# Designing an antibody Fv against a Spiroplasma HMA domain-containing protein

Target sequence: MNKEIRIYIDALDCASCAVTIDKTMQRLNIQDYNVLIPLKEVQISFDEQIVSEKNILGKLKKAGYKGEIIND

Starting Fv, with heavy (HC) and light (LC) chains each numbered sequentially: VH: EVQLQQSGPELVKPGASVKISCKASGYSFNFVYINWMKQSPEKSLEWIGEILILDNERTDNQKFKAKATLTVDKSSSTAYMQLKSLTSEDSAVYYCARDSFDYWGQGTSVTVSS VL: DIVLTQSPASLAVSLGQRATISCRASESLRRKLLDMLQWYQQKPGQPPKVLIYAAYLRDSGVPARFSGSGSGTDFSLNIHPVEEDDIAMYFCQQDFSPPYTFGGGTKLEIK

Modelled complex:
Amino acid sequence: MNKEIRIYIDALDCASCAVTIDKTMQRLNIQDYNVLIPLKEVQISFDEQIVSEKNILGKLKKAGYKGEIIND
Amino acid sequence: EVQLQQSGPELVKPGASVKISCKASGYSFNFVYINWMKQSPEKSLEWIGEILILDNERTDNQKFKAKATLTVDKSSSTAYMQLKSLTSEDSAVYYCARDSFDYWGQGTSVTVSS
Amino acid sequence: DIVLTQSPASLAVSLGQRATISCRASESLRRKLLDMLQWYQQKPGQPPKVLIYAAYLRDSGVPARFSGSGSGTDFSLNIHPVEEDDIAMYFCQQDFSPPYTFGGGTKLEIK
Repeated sequence: MNKEIRIYIDALDCASCAVTIDKTMQRLNIQDYNVLIPLKEVQISFDEQIVSEKNILGKLKKAGYKGEIIND
Repeated sequence: EVQLQQSGPELVKPGASVKISCKASGYSFNFVYINWMKQSPEKSLEWIGEILILDNERTDNQKFKAKATLTVDKSSSTAYMQLKSLTSEDSAVYYCARDSFDYWGQGTSVTVSS
Repeated sequence: DIVLTQSPASLAVSLGQRATISCRASESLRRKLLDMLQWYQQKPGQPPKVLIYAAYLRDSGVPARFSGSGSGTDFSLNIHPVEEDDIAMYFCQQDFSPPYTFGGGTKLEIK
């Protein structure tokens, strides 16, 4: 079943950042996401049986974009 | 200052191998993929592959899989590309660049002459 | 592989006029809110320099006379007004999916 998360990334403040984050999502084989530079957020819908939150956050960190999940 | 410094030009004979280096300097390049590109004399750019300096995670263009091997030395923040079984078709300028393609190395000219 | 077709192959423009370079992709480059297409400038003896990310987002320090437009499969780079410093090759590039591919390039000259 798909889960939706919002990840705040303090370093997401430029166009080149969005490109790297997009590539990171592709490396995770995630197709349903939005990169929102004004909010410094990546919003992701994914299948927890295929990829975990830990995998997503870890891959972003490896790409230089440490993020934190937003809980509202 | 962020820099990608490539090794110098190579003049080699057919059938040989070369290993091109790309040394990253400046702040924290360990978290950035290094991409390799070939620019042939007719100015076409081709992506060869990418490799993460931190842990050797890589993606290769299948077209170059038999020709090029990408490696890294994390301790020196250096990415390497080895080209083997060189022919005249491998004569080109080779570039490294980081993941967003905003910083490029100066290029390494490889000339394969008989 | 995603093929990028640039036109024209060369372009001669008077100083102060508009140059328009087209890039067409063999499949859509649209990822939700972004089109994953970049534009580069390359002067002789130099590596490429990025101008535009994601079809229309100028890189830091790139003059406003460079602009990108389009979406999906059809994209344009506009240079207005053209200045002498703009004599270069221009490339589009997709990073929508590997293998990442480049257009064949457009040579801009001043007539």

Every structure and binding outcome here is predicted by computation, not measured.

## HC D99→F and LC F96→L

Q: HC D99 forms salt bridges with target K23 and R27, plus a backbone hydrogen bond to K23. LC F96 grazes target Q26. What do HC D99→F and LC F96→L do?

A: Predicted binding is weaker, so the starting design remains the baseline. No reliable pose emerges. Losing a carboxylate beside two positive charges is a plausible cause, though the substitutions are not tested separately.

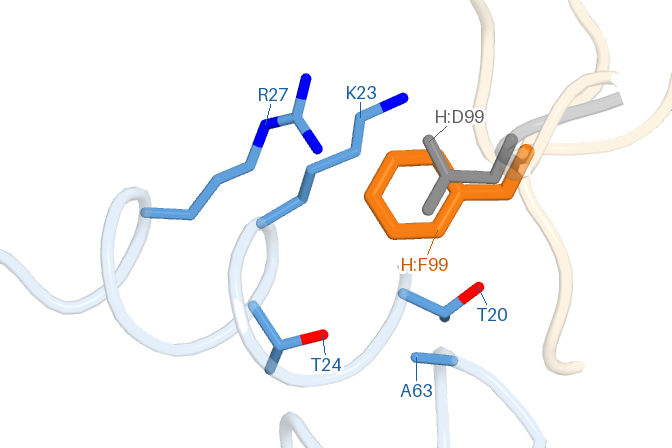
HC D99→F near target K23 and R27, with the old side chain gray, the new one orange and target residues blue. Each close-up shows one of several predicted models, with close polar atoms joined by dashes; only those that persist from model to model count as bonds in the text.

## LC K32→N and LC M36→L

Q: In CDR-L1, K32 pairs with target D32, and M36 rests on target V19 and D22. How do LC K32→N and M36→L fare?

A: This mutant is predicted to bind much more tightly and becomes the baseline. LC N32 hydrogen-bonds to the backbone of target Q31 and Y33, while LC L36 keeps the D22 contact. LC L34 gains target A18, and HC L52 and D55 lose target K62. A short amide may grip exposed backbone better than a flexible lysine, but either substitution could contribute.

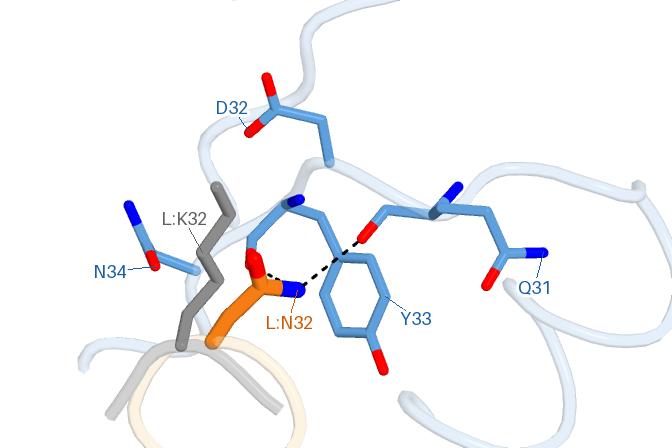
LC K32→N beside target Q31, D32, Y33 and N34.

## LC R31→Q and LC Y53→H

Q: LC R31 forms a salt bridge with target D22 and contacts Q26 and Y33. LC framework residue Y53 covers target A15, S16 and V19. What follows from LC R31→Q and Y53→H?

A: The predicted effect is strongly negative, and the baseline stands. The model cannot place the complex with confidence. Glutamine gives up arginine's charge and histidine offers less surface, so either loss might matter.

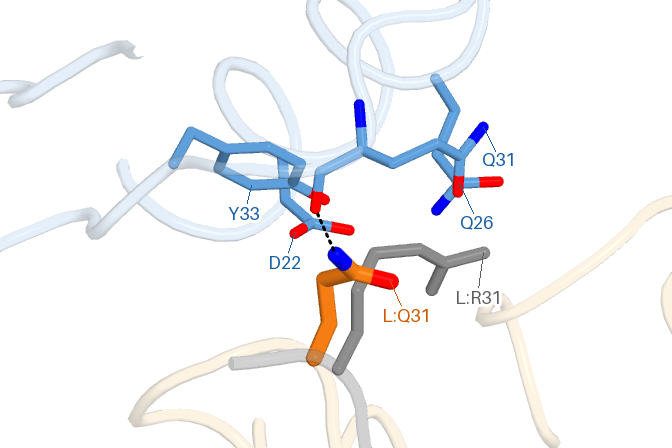
LC R31→Q with target D22, Q26, Q31 and Y33.

## HC F31→L and LC L33→V

Q: HC F31 brushes target K62 and A63, while LC L33 packs against target N34. What happens with HC F31→L and LC L33→V?

A: Predicted binding is far weaker, and both are dropped. HC L31 still skims K62, but LC V33 only grazes N34 and V35. LC N32 loses its bond to target Q31, and LC L34 loses A18. A short, beta-branched valine may unsettle this stretch of CDR-L1.

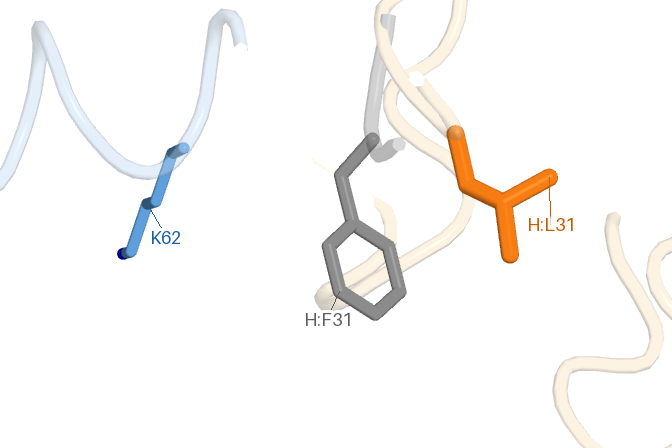
HC F31→L next to target K62.

## LC L36→F and LC L57→A

Q: LC L36 lies against target D22, and L57 in CDR-L2 against target A15. How does the interface take LC L36→F and L57→A?

A: The pair is expected to hurt badly and is discarded. With no dependable pose, the cause is uncertain: phenylalanine may crowd the target helix, while alanine may leave A15 uncovered.

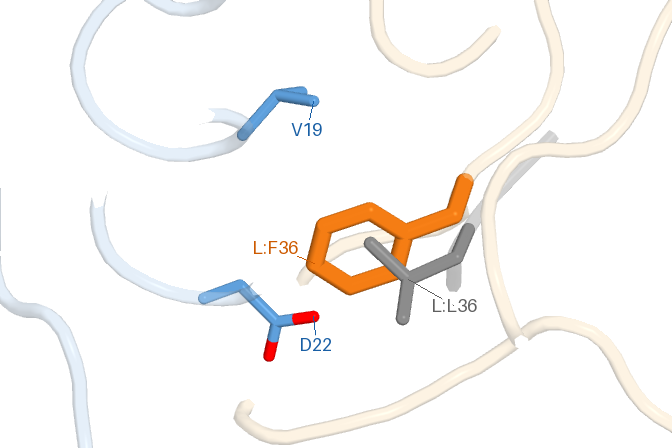
LC L36→F beside target V19 and D22.

## HC E50→I and HC L54→F

Q: In CDR-H2, E50 makes a salt bridge with target R27, and L54 has no lasting target contact. What comes of HC E50→I and L54→F?

A: The mutant is predicted to bind more weakly, so the baseline holds. HC I50 scarcely reaches R27, and HC F54 finds no partner. The missing salt bridge is the likelier explanation.

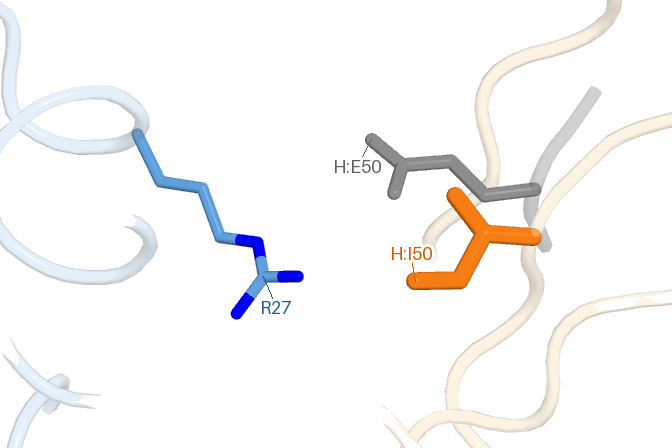
HC E50→I facing target R27.

## LC N32→L and LC L36→R

Q: LC N32 bonds to the backbone of target Q31 and Y33, and LC L36 touches target D22. What is the effect of LC N32→L and L36→R?

A: Predicted binding is much weaker, and neither is kept. The pose is unresolved. Leucine's side chain cannot make the amide's hydrogen bonds, and arginine, although opposite in charge to D22, may be too long for the space.

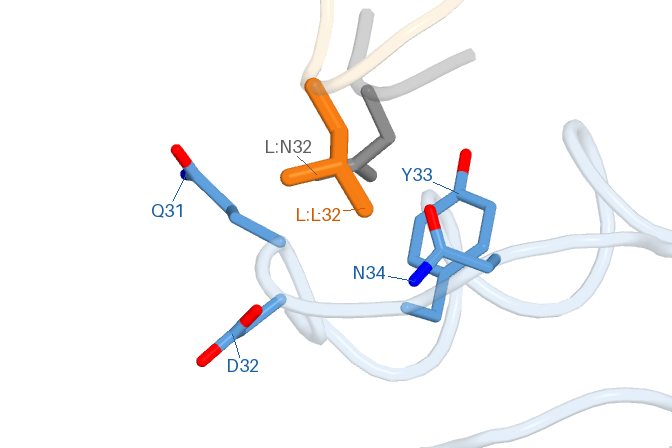
LC N32→L alongside target Q31, D32, Y33 and N34.

## HC L54→Q and LC Y53→H

Q: HC L54 makes no consistent contact, while LC Y53 lies over target A15, S16 and V19. What about HC L54→Q with LC Y53→H?

A: Predicted binding is essentially unchanged, as is the baseline. LC H53 keeps A15 and S16 but loses V19, and HC Q54 grazes target K62. HC D55 regains its K62 salt bridge, and HC S100 and D102 pick up target S16, perhaps compensating. Histidine's tolerance here points to LC R31→Q as the main problem in the earlier pairing.

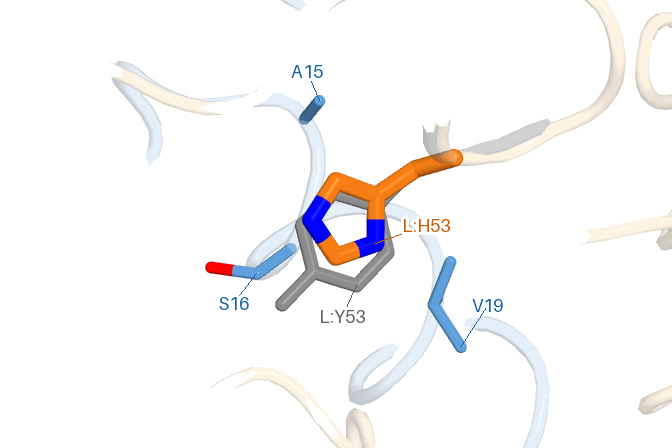
LC Y53→H over target A15, S16 and V19.

## HC V32→I, HC N35→S and LC L57→W

Q: HC V32 and N35 lightly touch target A63 and K23, respectively, and LC L57 sits on target A15. How do HC V32→I, HC N35→S and LC L57→W perform?

A: The predicted effect is negative, and all three are set aside. Both HC positions lose their faint contacts. LC W57 still packs only on A15, while LC Y53 loses target V19, so the larger ring may displace its neighbor.

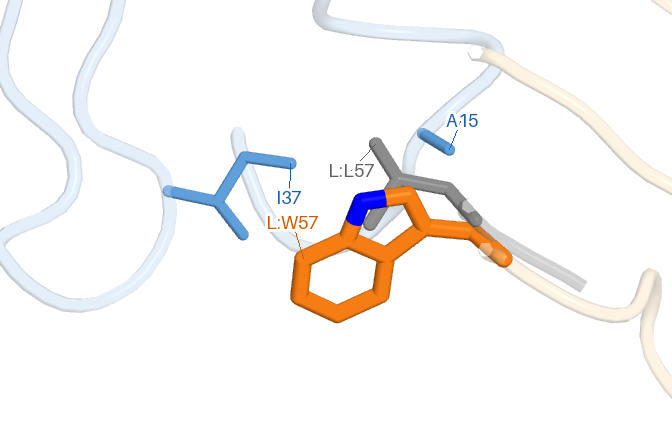
LC L57→W near target A15 and I37.

## LC L36→H and LC Q38→V

Q: LC L36 meets target D22, and LC Q38 just reaches target V19. Where do LC L36→H and Q38→V lead?

A: This mutant is predicted to bind far more weakly and is not retained. It yields no trustworthy pose. Phenylalanine, arginine and histidine at LC 36 all accompany large losses, suggesting a snug aliphatic site, though each comes with another substitution.

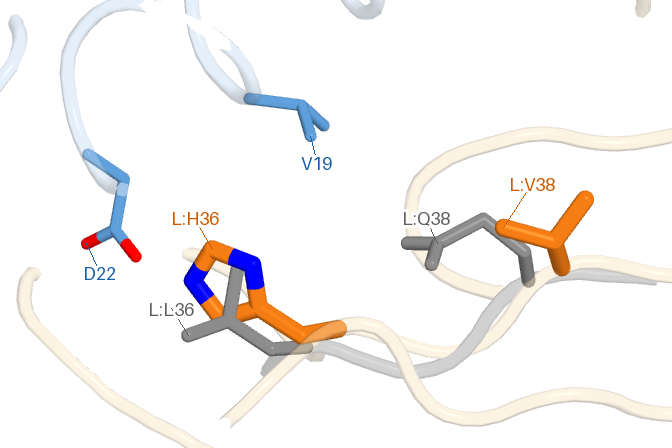
LC L36→H and Q38→V by target V19 and D22.

## HC S100→V and LC L33→N

Q: HC S100 in CDR-H3 skims target S16 and T20, and LC L33 rests on target N34. What do HC S100→V and LC L33→N bring?

A: Predicted binding is stronger, and both enter the baseline. HC V100 packs on V19 and T20. LC N33 keeps N34 and adds a hydrogen bond to target V35's backbone, while LC L34 also gains V35. Better nonpolar packing on the helix and a further bond to the strand may both contribute.

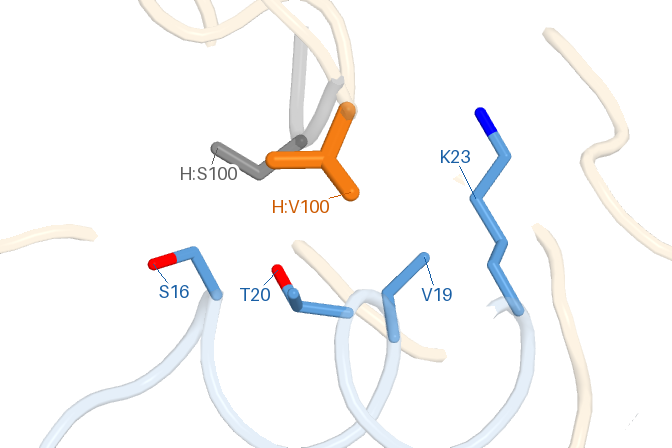
HC S100→V among target S16, V19, T20 and K23.

## HC F31→G and HC D99→P

Q: HC F31 now packs on target K62, and HC D99 bridges target K23 and R27. What results from HC F31→G and D99→P?

A: The predicted effect is sharply negative, leaving the baseline in place. HC G31 only brushes the target, and HC P99 makes no stable contact. HC E50 gains a salt bridge to K23, but LC D95 loses its own. As with phenylalanine, removing the acid at HC 99 is a likely cost, and proline may also distort the loop.

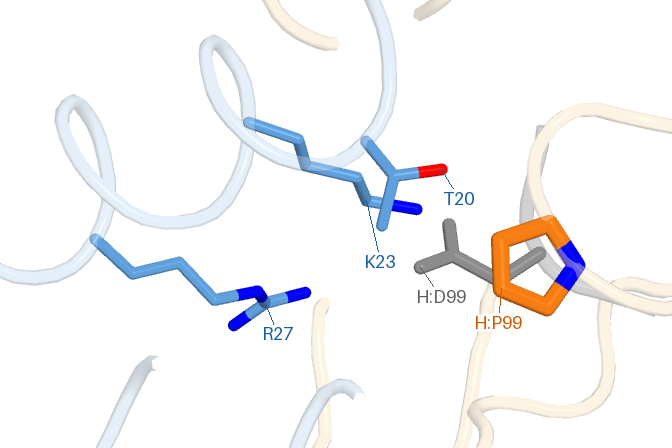
HC D99→P near target T20, K23 and R27.

## HC D99→E, LC Y56→S and LC Y100→E

Q: HC D99 pairs with target K23 and R27, LC Y56 has no regular contact, and LC Y100 leans on K23. How do HC D99→E, LC Y56→S and LC Y100→E turn out?

A: Together they are expected to help, and they form the new baseline. HC E99 keeps the R27 salt bridge and packs along K23, which now pairs with LC E100. LC S56 stays off the target. Sharing the two positive charges among more acids plausibly explains the gain, although no substitution is isolated.

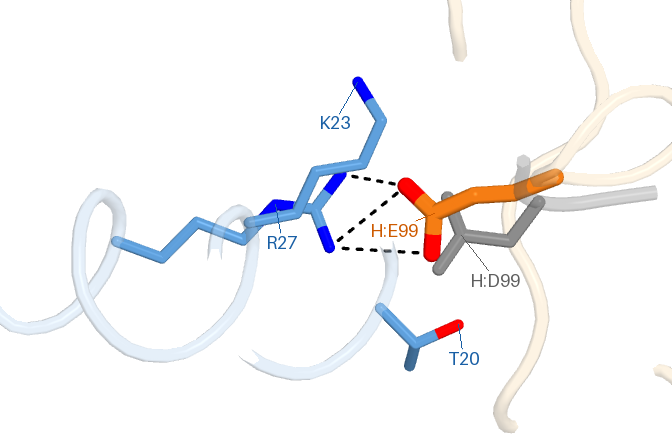
HC D99→E with target T20, K23 and R27.

## HC I53→M and LC D59→E

Q: HC I53 has no persistent target contact, and LC D59 grazes target A15. What do HC I53→M and LC D59→E do?

A: The predicted effect is neutral, so neither is adopted. Contacts stay the same, as might be expected for conservative substitutions at the periphery.

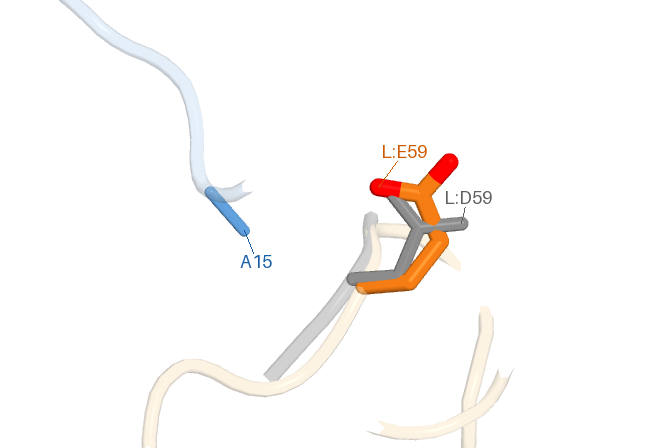
LC D59→E near target A15.

## LC N32→D, LC N33→D and LC E100→I

Q: LC N32 and N33 bond to the backbone of target Q31, Y33 and V35, while LC E100 pairs with target K23. What follows from LC N32→D, N33→D and E100→I?

A: Predicted binding is much weaker, and the baseline is retained. No convincing pose forms. Aspartate lacks asparagine's hydrogen-bond donor and may be repelled by target D32, while isoleucine cannot form the K23 salt bridge.

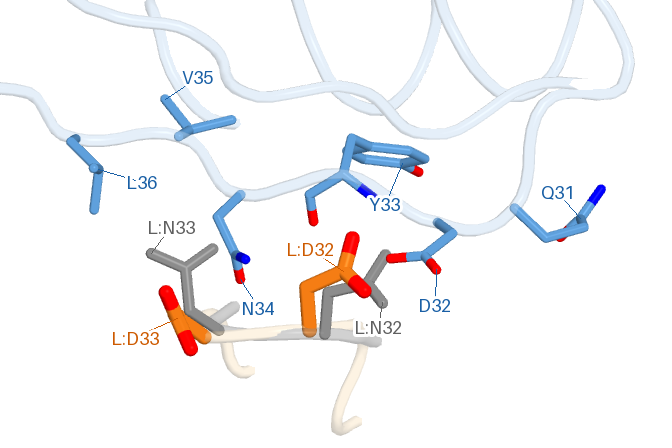
LC N32→D and N33→D, laid onto the earlier design's pose beside target Q31 through L36.

## HC F31→L and LC D59→E

Q: HC F31 lies on target K62, and LC D59 skims target A15. How do HC F31→L and LC D59→E fare together?

A: Predicted binding hardly moves, and the baseline stays. Both contacts persist, so leucine appears sufficient at HC 31. That implicates LC L33→V in the earlier loss, albeit on a different baseline.

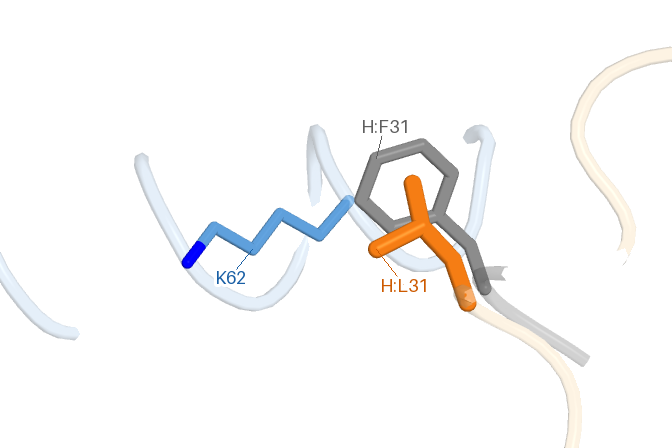
HC F31→L beside target K62.

## HC F31→L, HC I34→M and LC D59→E

Q: HC F31 contacts target K62, HC I34 has no steady partner, and LC D59 brushes target A15. What happens with HC F31→L, HC I34→M and LC D59→E?

A: The mutant is predicted to bind about as tightly as the baseline and is not carried forward. HC M34 stays off the target, LC E59 still brushes A15, and HC L31 only grazes K62, suggesting that close packing there matters little.

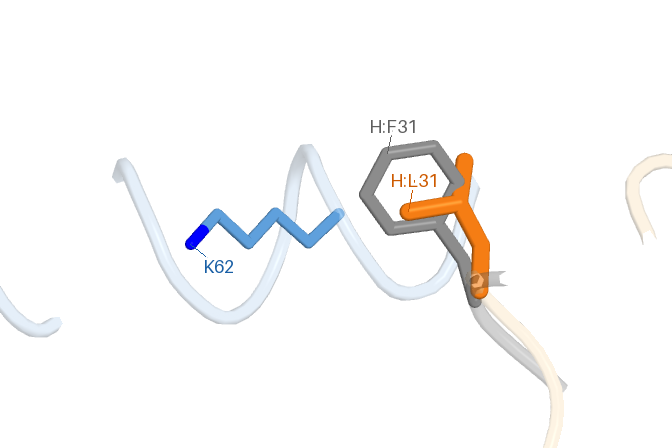
HC F31→L and target K62.

## What this target wants from a binder

The best design carries HC D99→E and S100→V with LC K32→N, L33→N, M36→L, Y56→S and Y100→E. It has a confidently modelled interface and is predicted to bind far more tightly than the start.

Final sequence: VH: EVQLQQSGPELVKPGASVKISCKASGYSFNFVYINWMKQSPEKSLEWIGEILILDNERTDNQKFKAKATLTVDKSSSTAYMQLKSLTSEDSAVYYCAREVFDYWGQGTSVTVSS VL: DIVLTQSPASLAVSLGQRATISCRASESLRRNNLDLLQWYQQKPGQPPKVLIYAASLRDSGVPARFSGSGSGTDFSLNIHPVEEDDIAMYFCQQDFSPPETFGGGTKLEIK

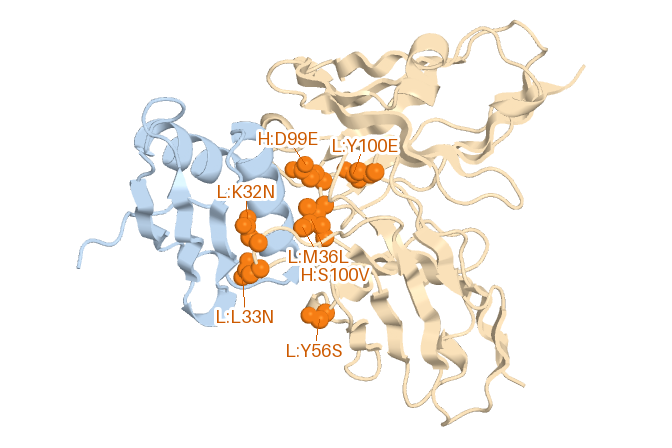
The final complex, with the target pale blue, the binder pale orange and side chains that differ from the start as orange spheres.

The predictions favor acids around the target's positive pair: HC E50 and E99 for R27, and LC D95 and E100 for K23. LC R31 supplies the opposite charge for target D22. Along target Q31 to V35, they favor asparagines at LC 32 and 33, whose neutral amides bond to backbone.

Against the helix from target A15 to D22, they favor modest aliphatic side chains at HC 100, LC 36 and LC 57, alongside a ring at LC 53. The edge near target K62 appears more forgiving.

Because substitutions come in groups, individual effects remain inferences. Still, the predictions argue against removing the charges at HC 50, HC 99 or LC 31, placing rings or arginine at LC 36, shortening LC 33 to valine, or putting acids beside target D32.